The target is the phosphocarrier protein HPr from Eubacteriales: MLTKTFTIQFPEGLHARPASELTKVCQKFKSEVVLEKSERTVNPKSIIGILSLGATKGDAITVTTEGEDEQEAMLAIEAFMHKTEI

The starting binder is a nanobody, numbered sequentially along its chain: QVQLQESGGGLVQAGGSLRLSCAASGGTVSSYNMGWFRQAPGKEREFVAASLARNGRTYYADSVRGRFTISRDNAKNTVYLEMNSLKPEDTAVYYCAAEDPSSGYIPPNEPLLFWGQGTQVTVSS

Modelled complex:
């Protein structure tokens, strides 16, 4: 199980376009993935879940990956989170 | 568990309008994140629109922004997709989906979504 915290860099937050791309990233992996903001947790393999976080620029998002490809999943999510636009 | 039934699909000319309905039973739409998705022949199912339970915010795919509107009627336990300025590219089976906002981490690894059966929209030139 791997856990890392990222700061949202997208100027308009995790709106529909970056949310769609994050869903695609997460769906590549068999590992379970959880995003957490404040007290809320969501499954990022669902775009509706990501949108429900209401994440804006500067928000801290904690990502947890667990499974046989958990490291690859975390690396891909980390690369995504460092982007400032899609 | 919630059950969803779409209606309102049909054949319409390009530039026309349709309103799709998604009636819910076995659950209250006001408690769910609601979404519309579509699938054209030979393509993957794609996101169209969402309405969040908690704050009522709406989200749209870039391809439909400004033309489609998602809305709720809690008294009728129904979600709508109002589609304007329709194009042949909008031809697809449209699906309503519900997501329980409390279902963050879910074993097994798949997100818990409840789907309707779909309604066909065909836009002719």
């Amino acid at each position: 199980m791997l856990t890392k915290t990222f700061t949202i860099q997208f100027p308009e937050g995790l709106h529909a376009r970056p949310a769609s791309e994050l869903t695609k990233v997460c769906q590549k992996f068999k590992s379970e993935v959880v995003l957490e903001k404040s007290e809320r947790t969501v499954n990022p393999k669902s775009i509706i879940g990501i949108l429900s976080l209401g994440a804006t620029k500067g928000d801290a998002i904690t990502v947890t990956t667990e499974g046989e490809d958990e490291q690859e999943a975390m690396l891909a999510i980390e690369a995504f989170m460092h982007k400032t636009e899609i | 568990q919630v059950q969803l039934q779409e209606s309102g699909g049909g054949l319409v000319q390009a530039g026309g309008s349709l309103r799709l309905s998604c009636a819910a039973s076995g659950g209250t739409v006001s408690s769910y994140n609601m979404g519309w998705f579509r699938q054209a022949p030979g393509k993957e199912r794609e996101f169209v629109a969402a309405s969040l339970a908690r704050n009522g915010r709406t989200y749209y795919a870039d391809s439909v922004r400004g033309r489609f509107t998602i809305s709720r009627d809690n008294a009728k336990n129904t979600v709508y997709l109002e589609m304007n300025s329709l194009k042949p590219e909008d031809t697809a089976v449209y699906y309503c989906a519900a997501e329980d906002p409390s279902s963050g981490y879910i074993p097994p690894n798949e997100p818990l979504l409840f789907w309707g059966q779909g309604t066909q929209v065909t836009v002719s030139s």

All structures here are computed, and whether an edit raises or lowers binding is a prediction that no measurement has confirmed.

The first candidate is E99Q+N109G+P111D, all in the binder's CDR3 loop. E99 hydrogen-bonds to the target's S46 and G49 backbone and rests against its I48, while N109 and P111 have no stable contacts. Predicted binding is essentially unchanged, so the starting design remains the parent. Q99 keeps only the I48 contact, and in a shifted pose the binder's P108 meets the target's E32, perhaps offsetting the lost hydrogen bonds.

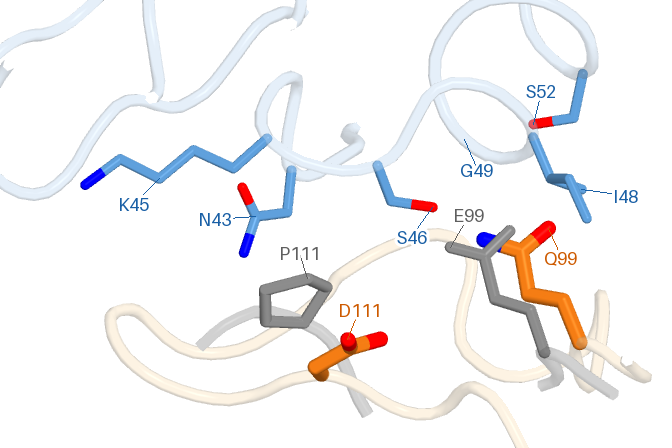
E99Q and P111D near the target's S46, I48 and G49, with old side chains gray, new ones orange and target residues blue. Only one of the repeated predictions is pictured each time, with dashes for its possible hydrogen bonds; a bond that most other predictions lack is treated as absent in the text.

N33D+N109P+P111S changes the same two noncontacting positions along with CDR1's N33, which lies against the target's I48. The combination is expected to hurt and is dropped. No reliable pose emerges. Moving a proline may disturb the shape of CDR3, but the three edits cannot be separated.

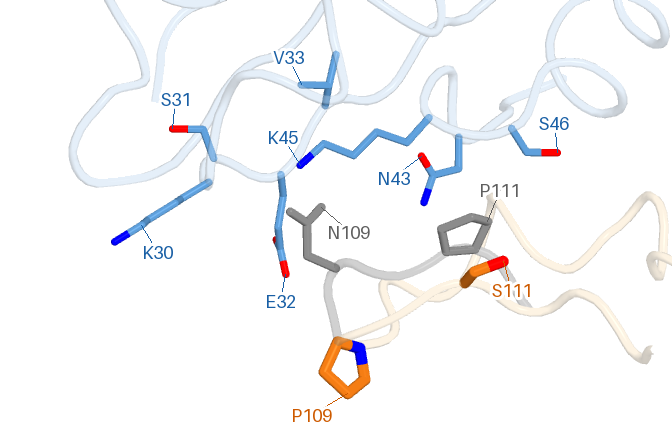
N109P and P111S overlaid on the parent's pose, near the target's E32, N43 and K45.

In Y59F+G104I+Y105R, CDR2's Y59 starts against the target's L51. In CDR3, G104 only grazes the target's T41 and N43, and Y105 touches and hydrogen-bonds to its E32. The modelled interaction gets much stronger, and this candidate becomes the parent.

F59 keeps the L51 contact. I104 covers the target's V34, T41 and V42 and forms a backbone hydrogen bond with N43, while R105 touches V34 and makes salt bridges to E32 and E66. The pose shifts: the binder's E44 pairs with the target's K24, and the binder's A50 gains a contact with I48 as E99 loses one. The likely gain is a nonpolar side chain covering a strand surface, beside a positive charge that meets two acids.

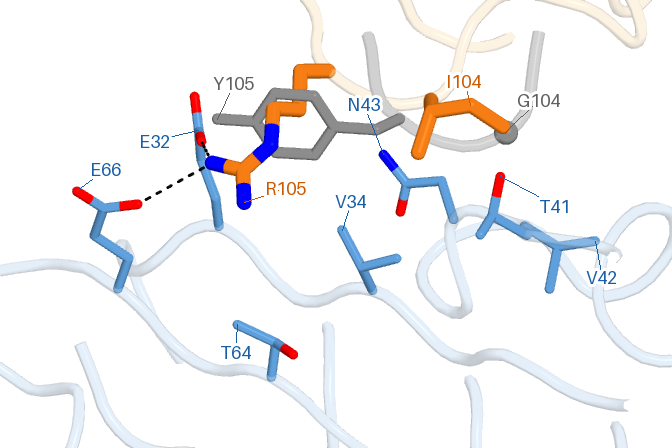
G104I and Y105R with the target's E32, V34, T41, V42, N43 and E66.

F59R+I106L+L112H replaces F59, on the target's L51, and two CDR3 residues: I106, which brushes the target's E32, and L112, which lies across its N43, K45 and S46 loop. This is expected to hurt badly, and the parent stays. The binder adopts a different pose, with R59 touching the target's S52 and bonding to its T41 backbone, and neither L106 nor H112 holding a contact. Giving up two well-placed hydrophobic side chains probably contributes.

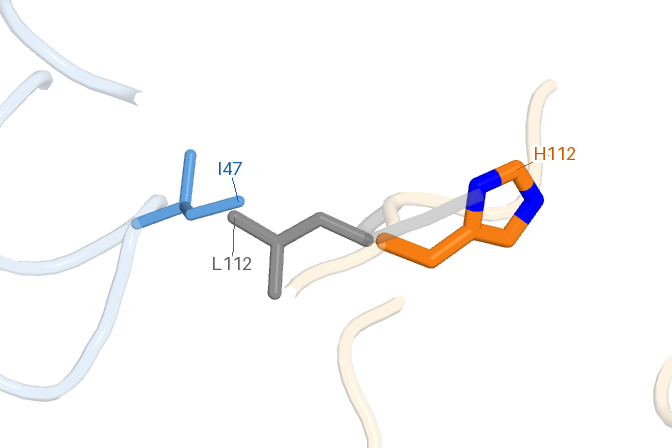
L112H near the target's I47, with the parent overlaid on the candidate's pose.

R105Y+L112P alters the arginine paired with the target's E32 and E66 and the leucine on its N43 loop. The modelled interaction gets far weaker, and neither edit is kept. Y105 touches E32 without a salt bridge, and P112 hardly reaches N43. As the pose shifts, the binder's I104 slips off V34 and V42, suggesting that these CDR3 contacts support one another. A salt bridge from the binder's D62 to the target's R17 does not make up the loss.

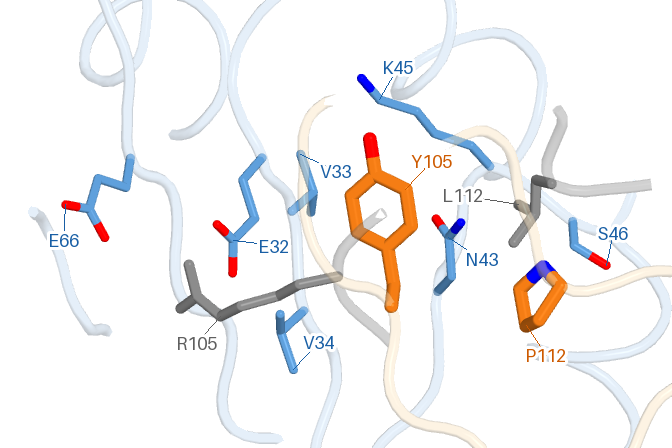
R105Y and L112P with the target's E32, V34, N43, K45, S46 and E66.

L52G+R54K+R105Y combines the same edit at 105 with two in CDR2, where L52 touches the target's S52 and R54 sits near the like charge of its R40. A large loss of binding is predicted, so the parent is retained. The pose is too uncertain to read, but glycine removes a packing side chain and tyrosine cannot replace arginine's charge.

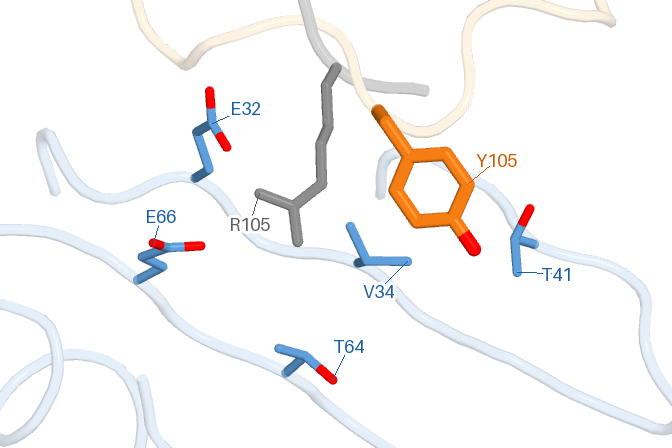
R105Y overlaid on the parent's pose, near the target's E32, V34 and E66.

N33D+E99R+I106S involves N33, on the target's I48; E99, bonded to its S46 and G49; and I106, at the edge of its E32. These edits are expected to help, and all three pass into a new parent. D33 still touches I48, R99 lies along I48 and G49, and S106 makes a backbone hydrogen bond with E32. The contacts from the binder's E44 and A50 disappear. Arginine's long side chain may cover this helix well enough to repay the lost hydrogen bonds, though no edit can be credited alone. N33D, seen earlier in a weaker candidate, is evidently tolerable in this company.

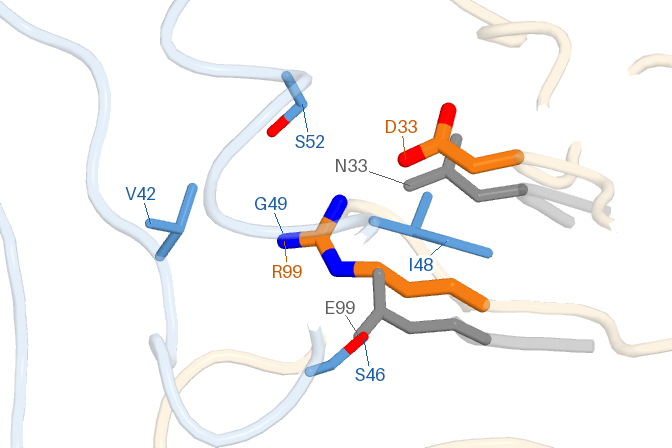
E99R and N33D with the target's S46, I48, G49 and S52.

F59Y+I104S+L112P makes two hydrophobic contacts more polar, F59 on the target's L51 and I104 on its V34 and T41, and again takes L112 from the N43 loop. The modelled interaction weakens sharply, and the candidate is set aside. In a shifted pose, Y59 touches the target's H15 and L51, S104 makes backbone hydrogen bonds with T41, and P112 loses contact. The new bonds seem a poor exchange for nonpolar packing.

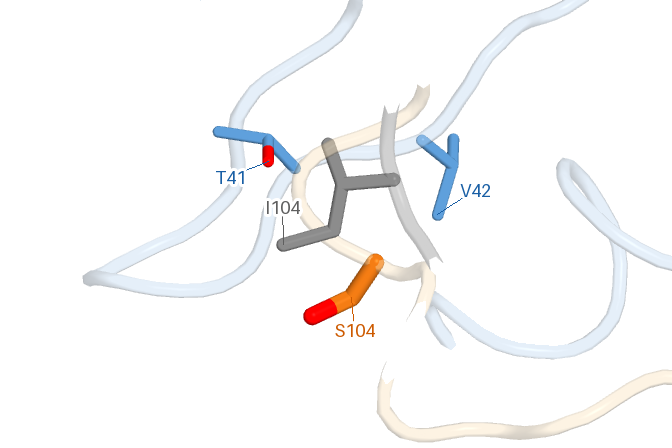
I104S near the target's T41 and V42, with the parent overlaid on the candidate's pose.

L52N+R105G changes the leucine on the target's S52 and the arginine that now touches its E32 and V34 and pairs with E66. The pair is expected to hurt greatly and is discarded. No dependable pose is found. Glycine supplies neither the charge nor the packing of R105, a plausible cause, although L52N may share the blame.

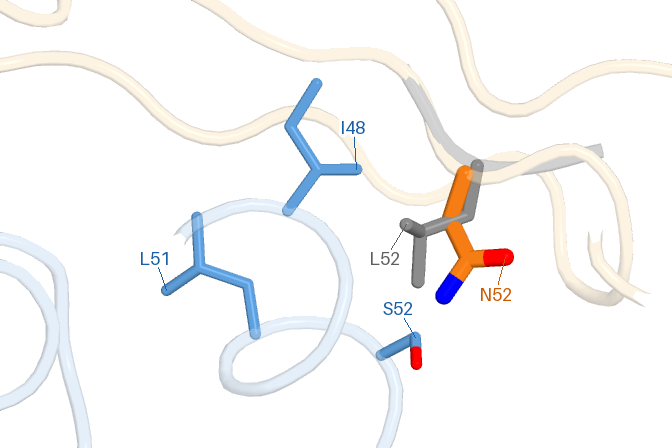
L52N overlaid on the parent's pose, near the target's I48, L51 and S52.

Next is R54K+R99G. R54 rests against the target's R40 despite their like charges, and R99 covers its I48 and G49. The modelled interaction gets much weaker, leaving the parent in place. The model cannot settle on a pose. Lysine keeps the charge at 54, so stripping the side chain from 99 is the more obvious suspect.

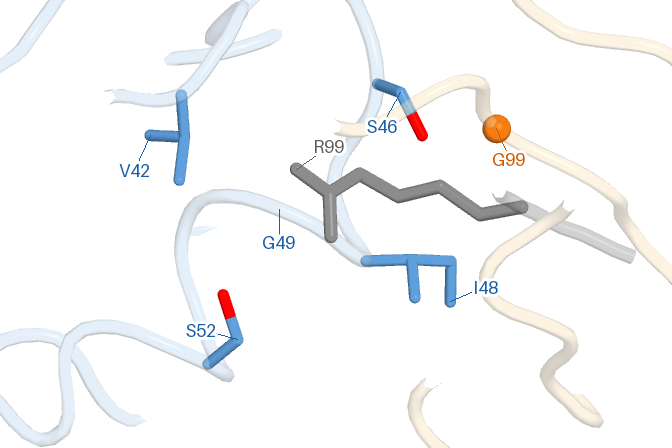
R99G with the target's S46, I48 and G49.

F59Y+I104L+S106A makes modest chemical changes to the residues on the target's L51, its V34 and T41, and its E32, respectively. It is expected to hurt and is not carried forward. Y59 adds a hydrogen bond to the L51 backbone, but L104 keeps only T41, and A106 merely skims E32 and N43. Leucine is as large as isoleucine but branches farther from the backbone, so shape may matter at 104 as well as hydrophobicity.

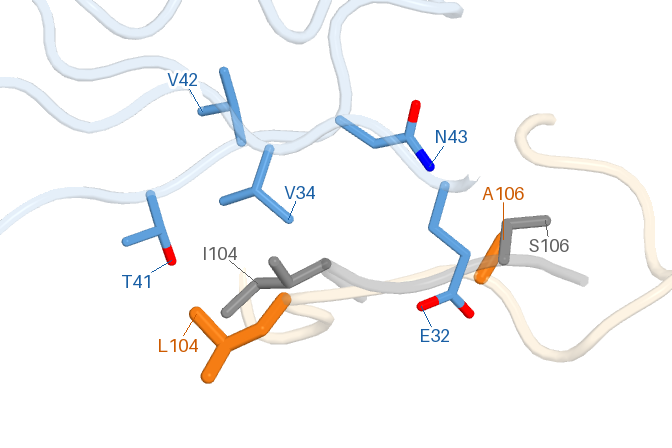
I104L and S106A with the target's E32, V34, T41 and N43.

D33E+L52H+R54K edits the binder residues that touch the target's I48, S52 and R40, respectively. Predicted binding falls steeply, and the parent stands. With no trustworthy pose, contacts offer no explanation. The longer acid or the polar ring may fit poorly against the helix.

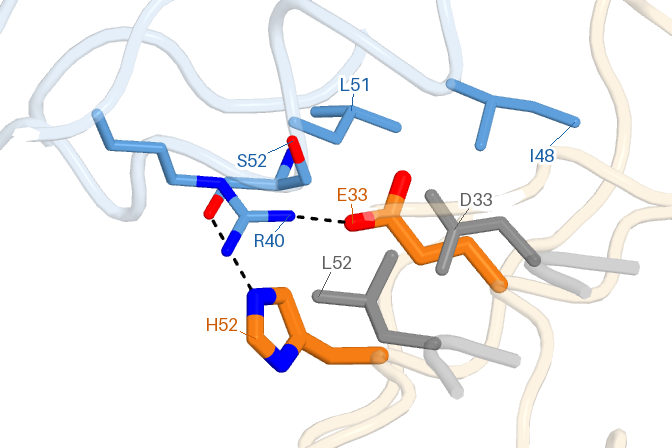
D33E and L52H with the target's R40, I48, L51 and S52.

G35L+R54S+L112I enlarges CDR1's G35, which just reaches the target's I48, shortens R54 beside its R40, and reshapes L112 on its N43 loop. The modelled interaction gets far weaker, and the edits are dropped. The binder cannot be placed with confidence. Any relief from charge repulsion at 54 appears outweighed, possibly by crowding at 35.

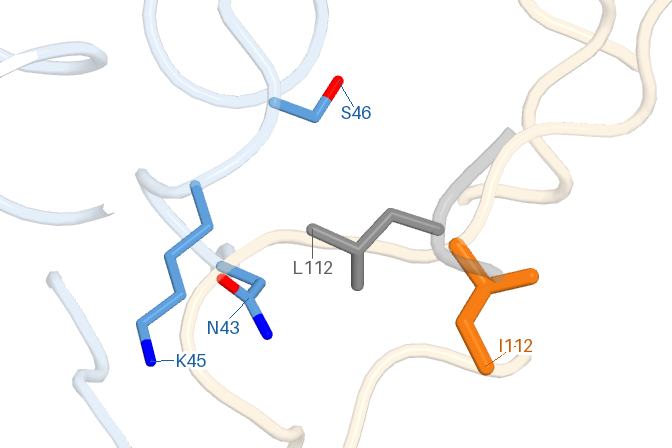
L112I overlaid on the parent's pose, near the target's N43, K45 and S46.

P107E+L112E puts acids into CDR3 in place of P107, which has no lasting contact, and L112, on the target's N43, K45 and S46. This is expected to hurt severely, so the parent is kept. E112 hydrogen-bonds to N43 but loses K45, despite their opposite charges. E107 lands near the target's E32, and the binder's I104 loses V34 and its bond to N43. Repulsion and a disturbed loop are both plausible causes.

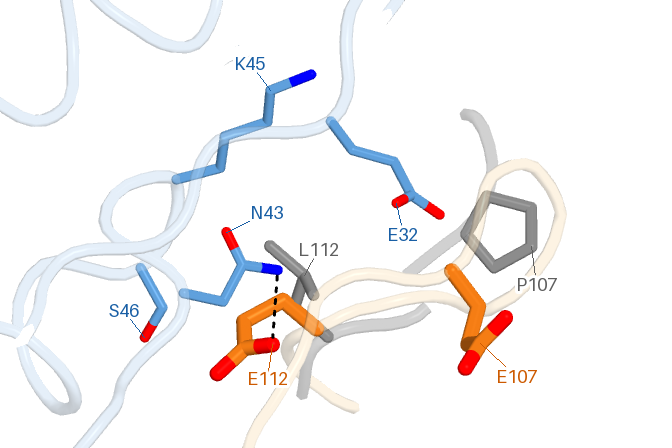
P107E and L112E with the target's E32, N43, K45 and S46.

G35P+L112I returns to the glycine near the target's I48 and the leucine on its N43 loop. The modelled interaction again weakens greatly, and the parent is unchanged. No pose is reliable. Proline could distort the backbone at 35, so the loss cannot be pinned on isoleucine.

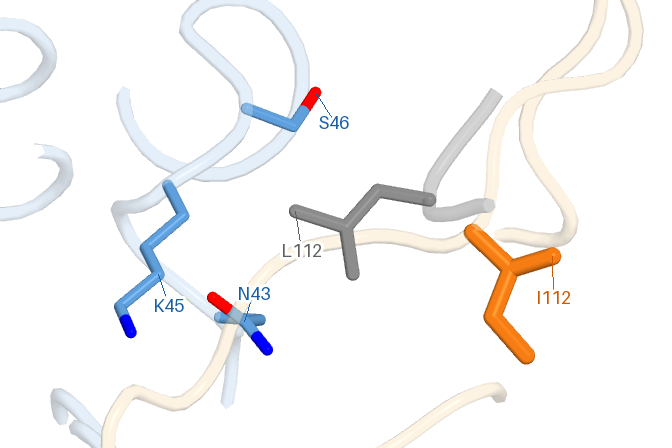
L112I near the target's N43, K45 and S46, superimposed on the parent's pose.

R54Y+R99H+S106Q replaces R54, against the target's R40; R99, on its I48 and G49; and S106, bonded to its E32. The set is expected to hurt and is left behind. Y54 touches R40 without repulsion, H99 trades G49 for S46, and Q106 loses the E32 bond. The binder's E44 and D62 form salt bridges to the target's K24 and R17, but these apparently do not compensate for the changes in CDR3.

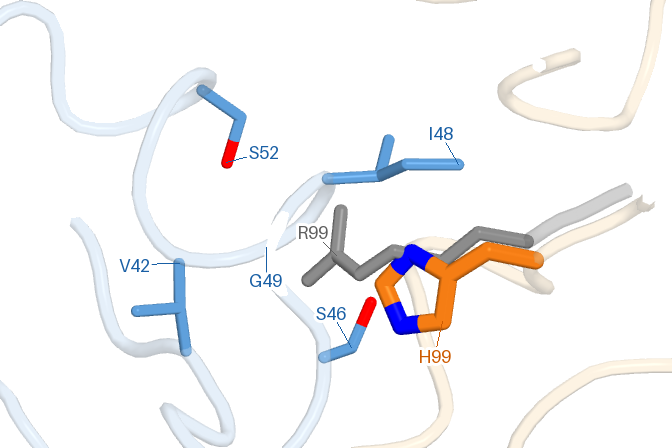
R99H with the target's S46, I48 and G49.

G35L+S106R+L112D enlarges the residues by the target's I48 and E32 and puts an acid on its N43 loop. The modelled interaction gets much weaker, and none of the edits is kept. No credible pose results, so crowding at 35 or 106 and the loss of leucine's packing remain only possible reasons.

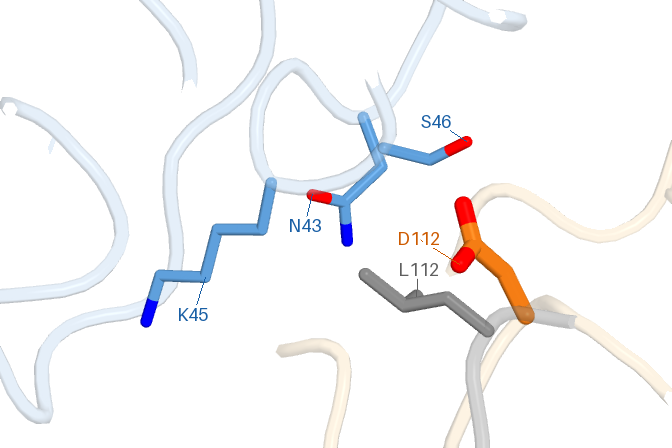
L112D overlaid on the parent's pose, near the target's N43, K45 and S46.

R57Q+S103T changes CDR2's R57, in faint contact with the target's G54, and CDR3's S103, which has no regular partner. The pair is expected to help, and the candidate becomes the parent. Neither Q57 nor T103 holds a steady contact, so the contacts do not explain the gain.

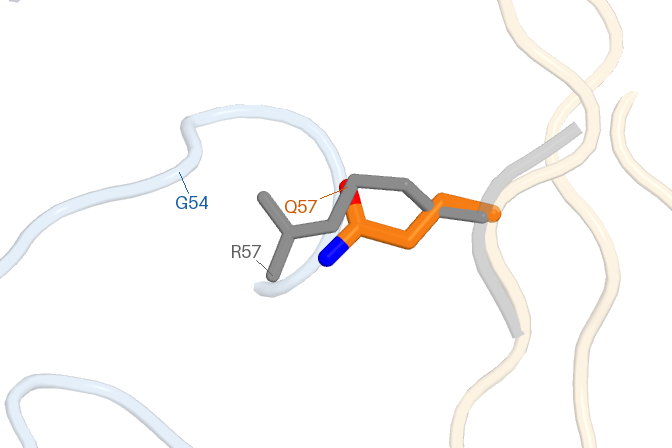
R57Q near the target's G54.

This is the best design overall, carrying N33D+R57Q+Y59F+E99R+S103T+G104I+Y105R+I106S. Its interface is modelled with confidence, and it is predicted to bind much more strongly than the starting design.

Its sequence is: QVQLQESGGGLVQAGGSLRLSCAASGGTVSSYDMGWFRQAPGKEREFVAASLARNGQTFYADSVRGRFTISRDNAKNTVYLEMNSLKPEDTAVYYCAARDPSTIRSPPNEPLLFWGQGTQVTVSS

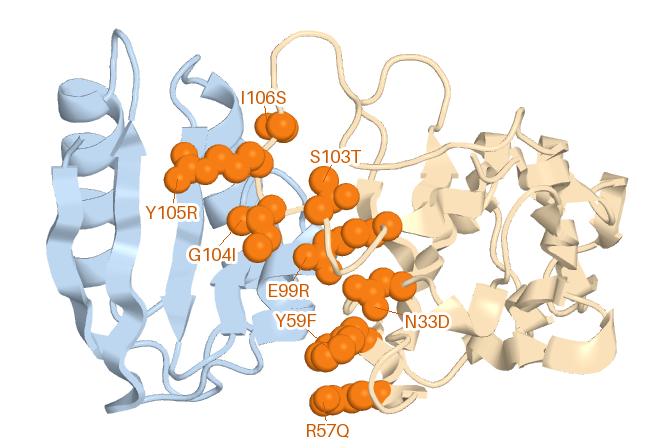
The final complex, with the target pale blue, the binder pale orange and side chains that differ from the start as orange spheres.

The predictions favor a binder that covers two neighboring surfaces of HPr. The helical patch of I47, I48 and L51 takes aromatic side chains, supplied by the binder's F59 and its unedited framework residues F37 and F47. Around them, the binder's D33 and long R99 lie against the target's I48, and its L52 meets the target's S52.

On the target's strands, the predictions favor a branched hydrophobic residue at binder position 104, with isoleucine covering V34 and T41. They favor arginine at 105 for the acidic E32 and E66, and a small polar serine at 106, which finally bonds with both E32 and N43. Leucine at 112 suits the target's N43 and K45. These preferences are inferred from edits made in groups.

The models argue against replacing the binder's G35, L52 or L112, removing the charge at 105, or placing an acid near the target's E32. Every candidate that changes the binder's R54 also fares worse, despite its closeness to the target's R40. An added hydrogen bond or a salt bridge to the target's R17 is not expected to repay lost CDR3 packing.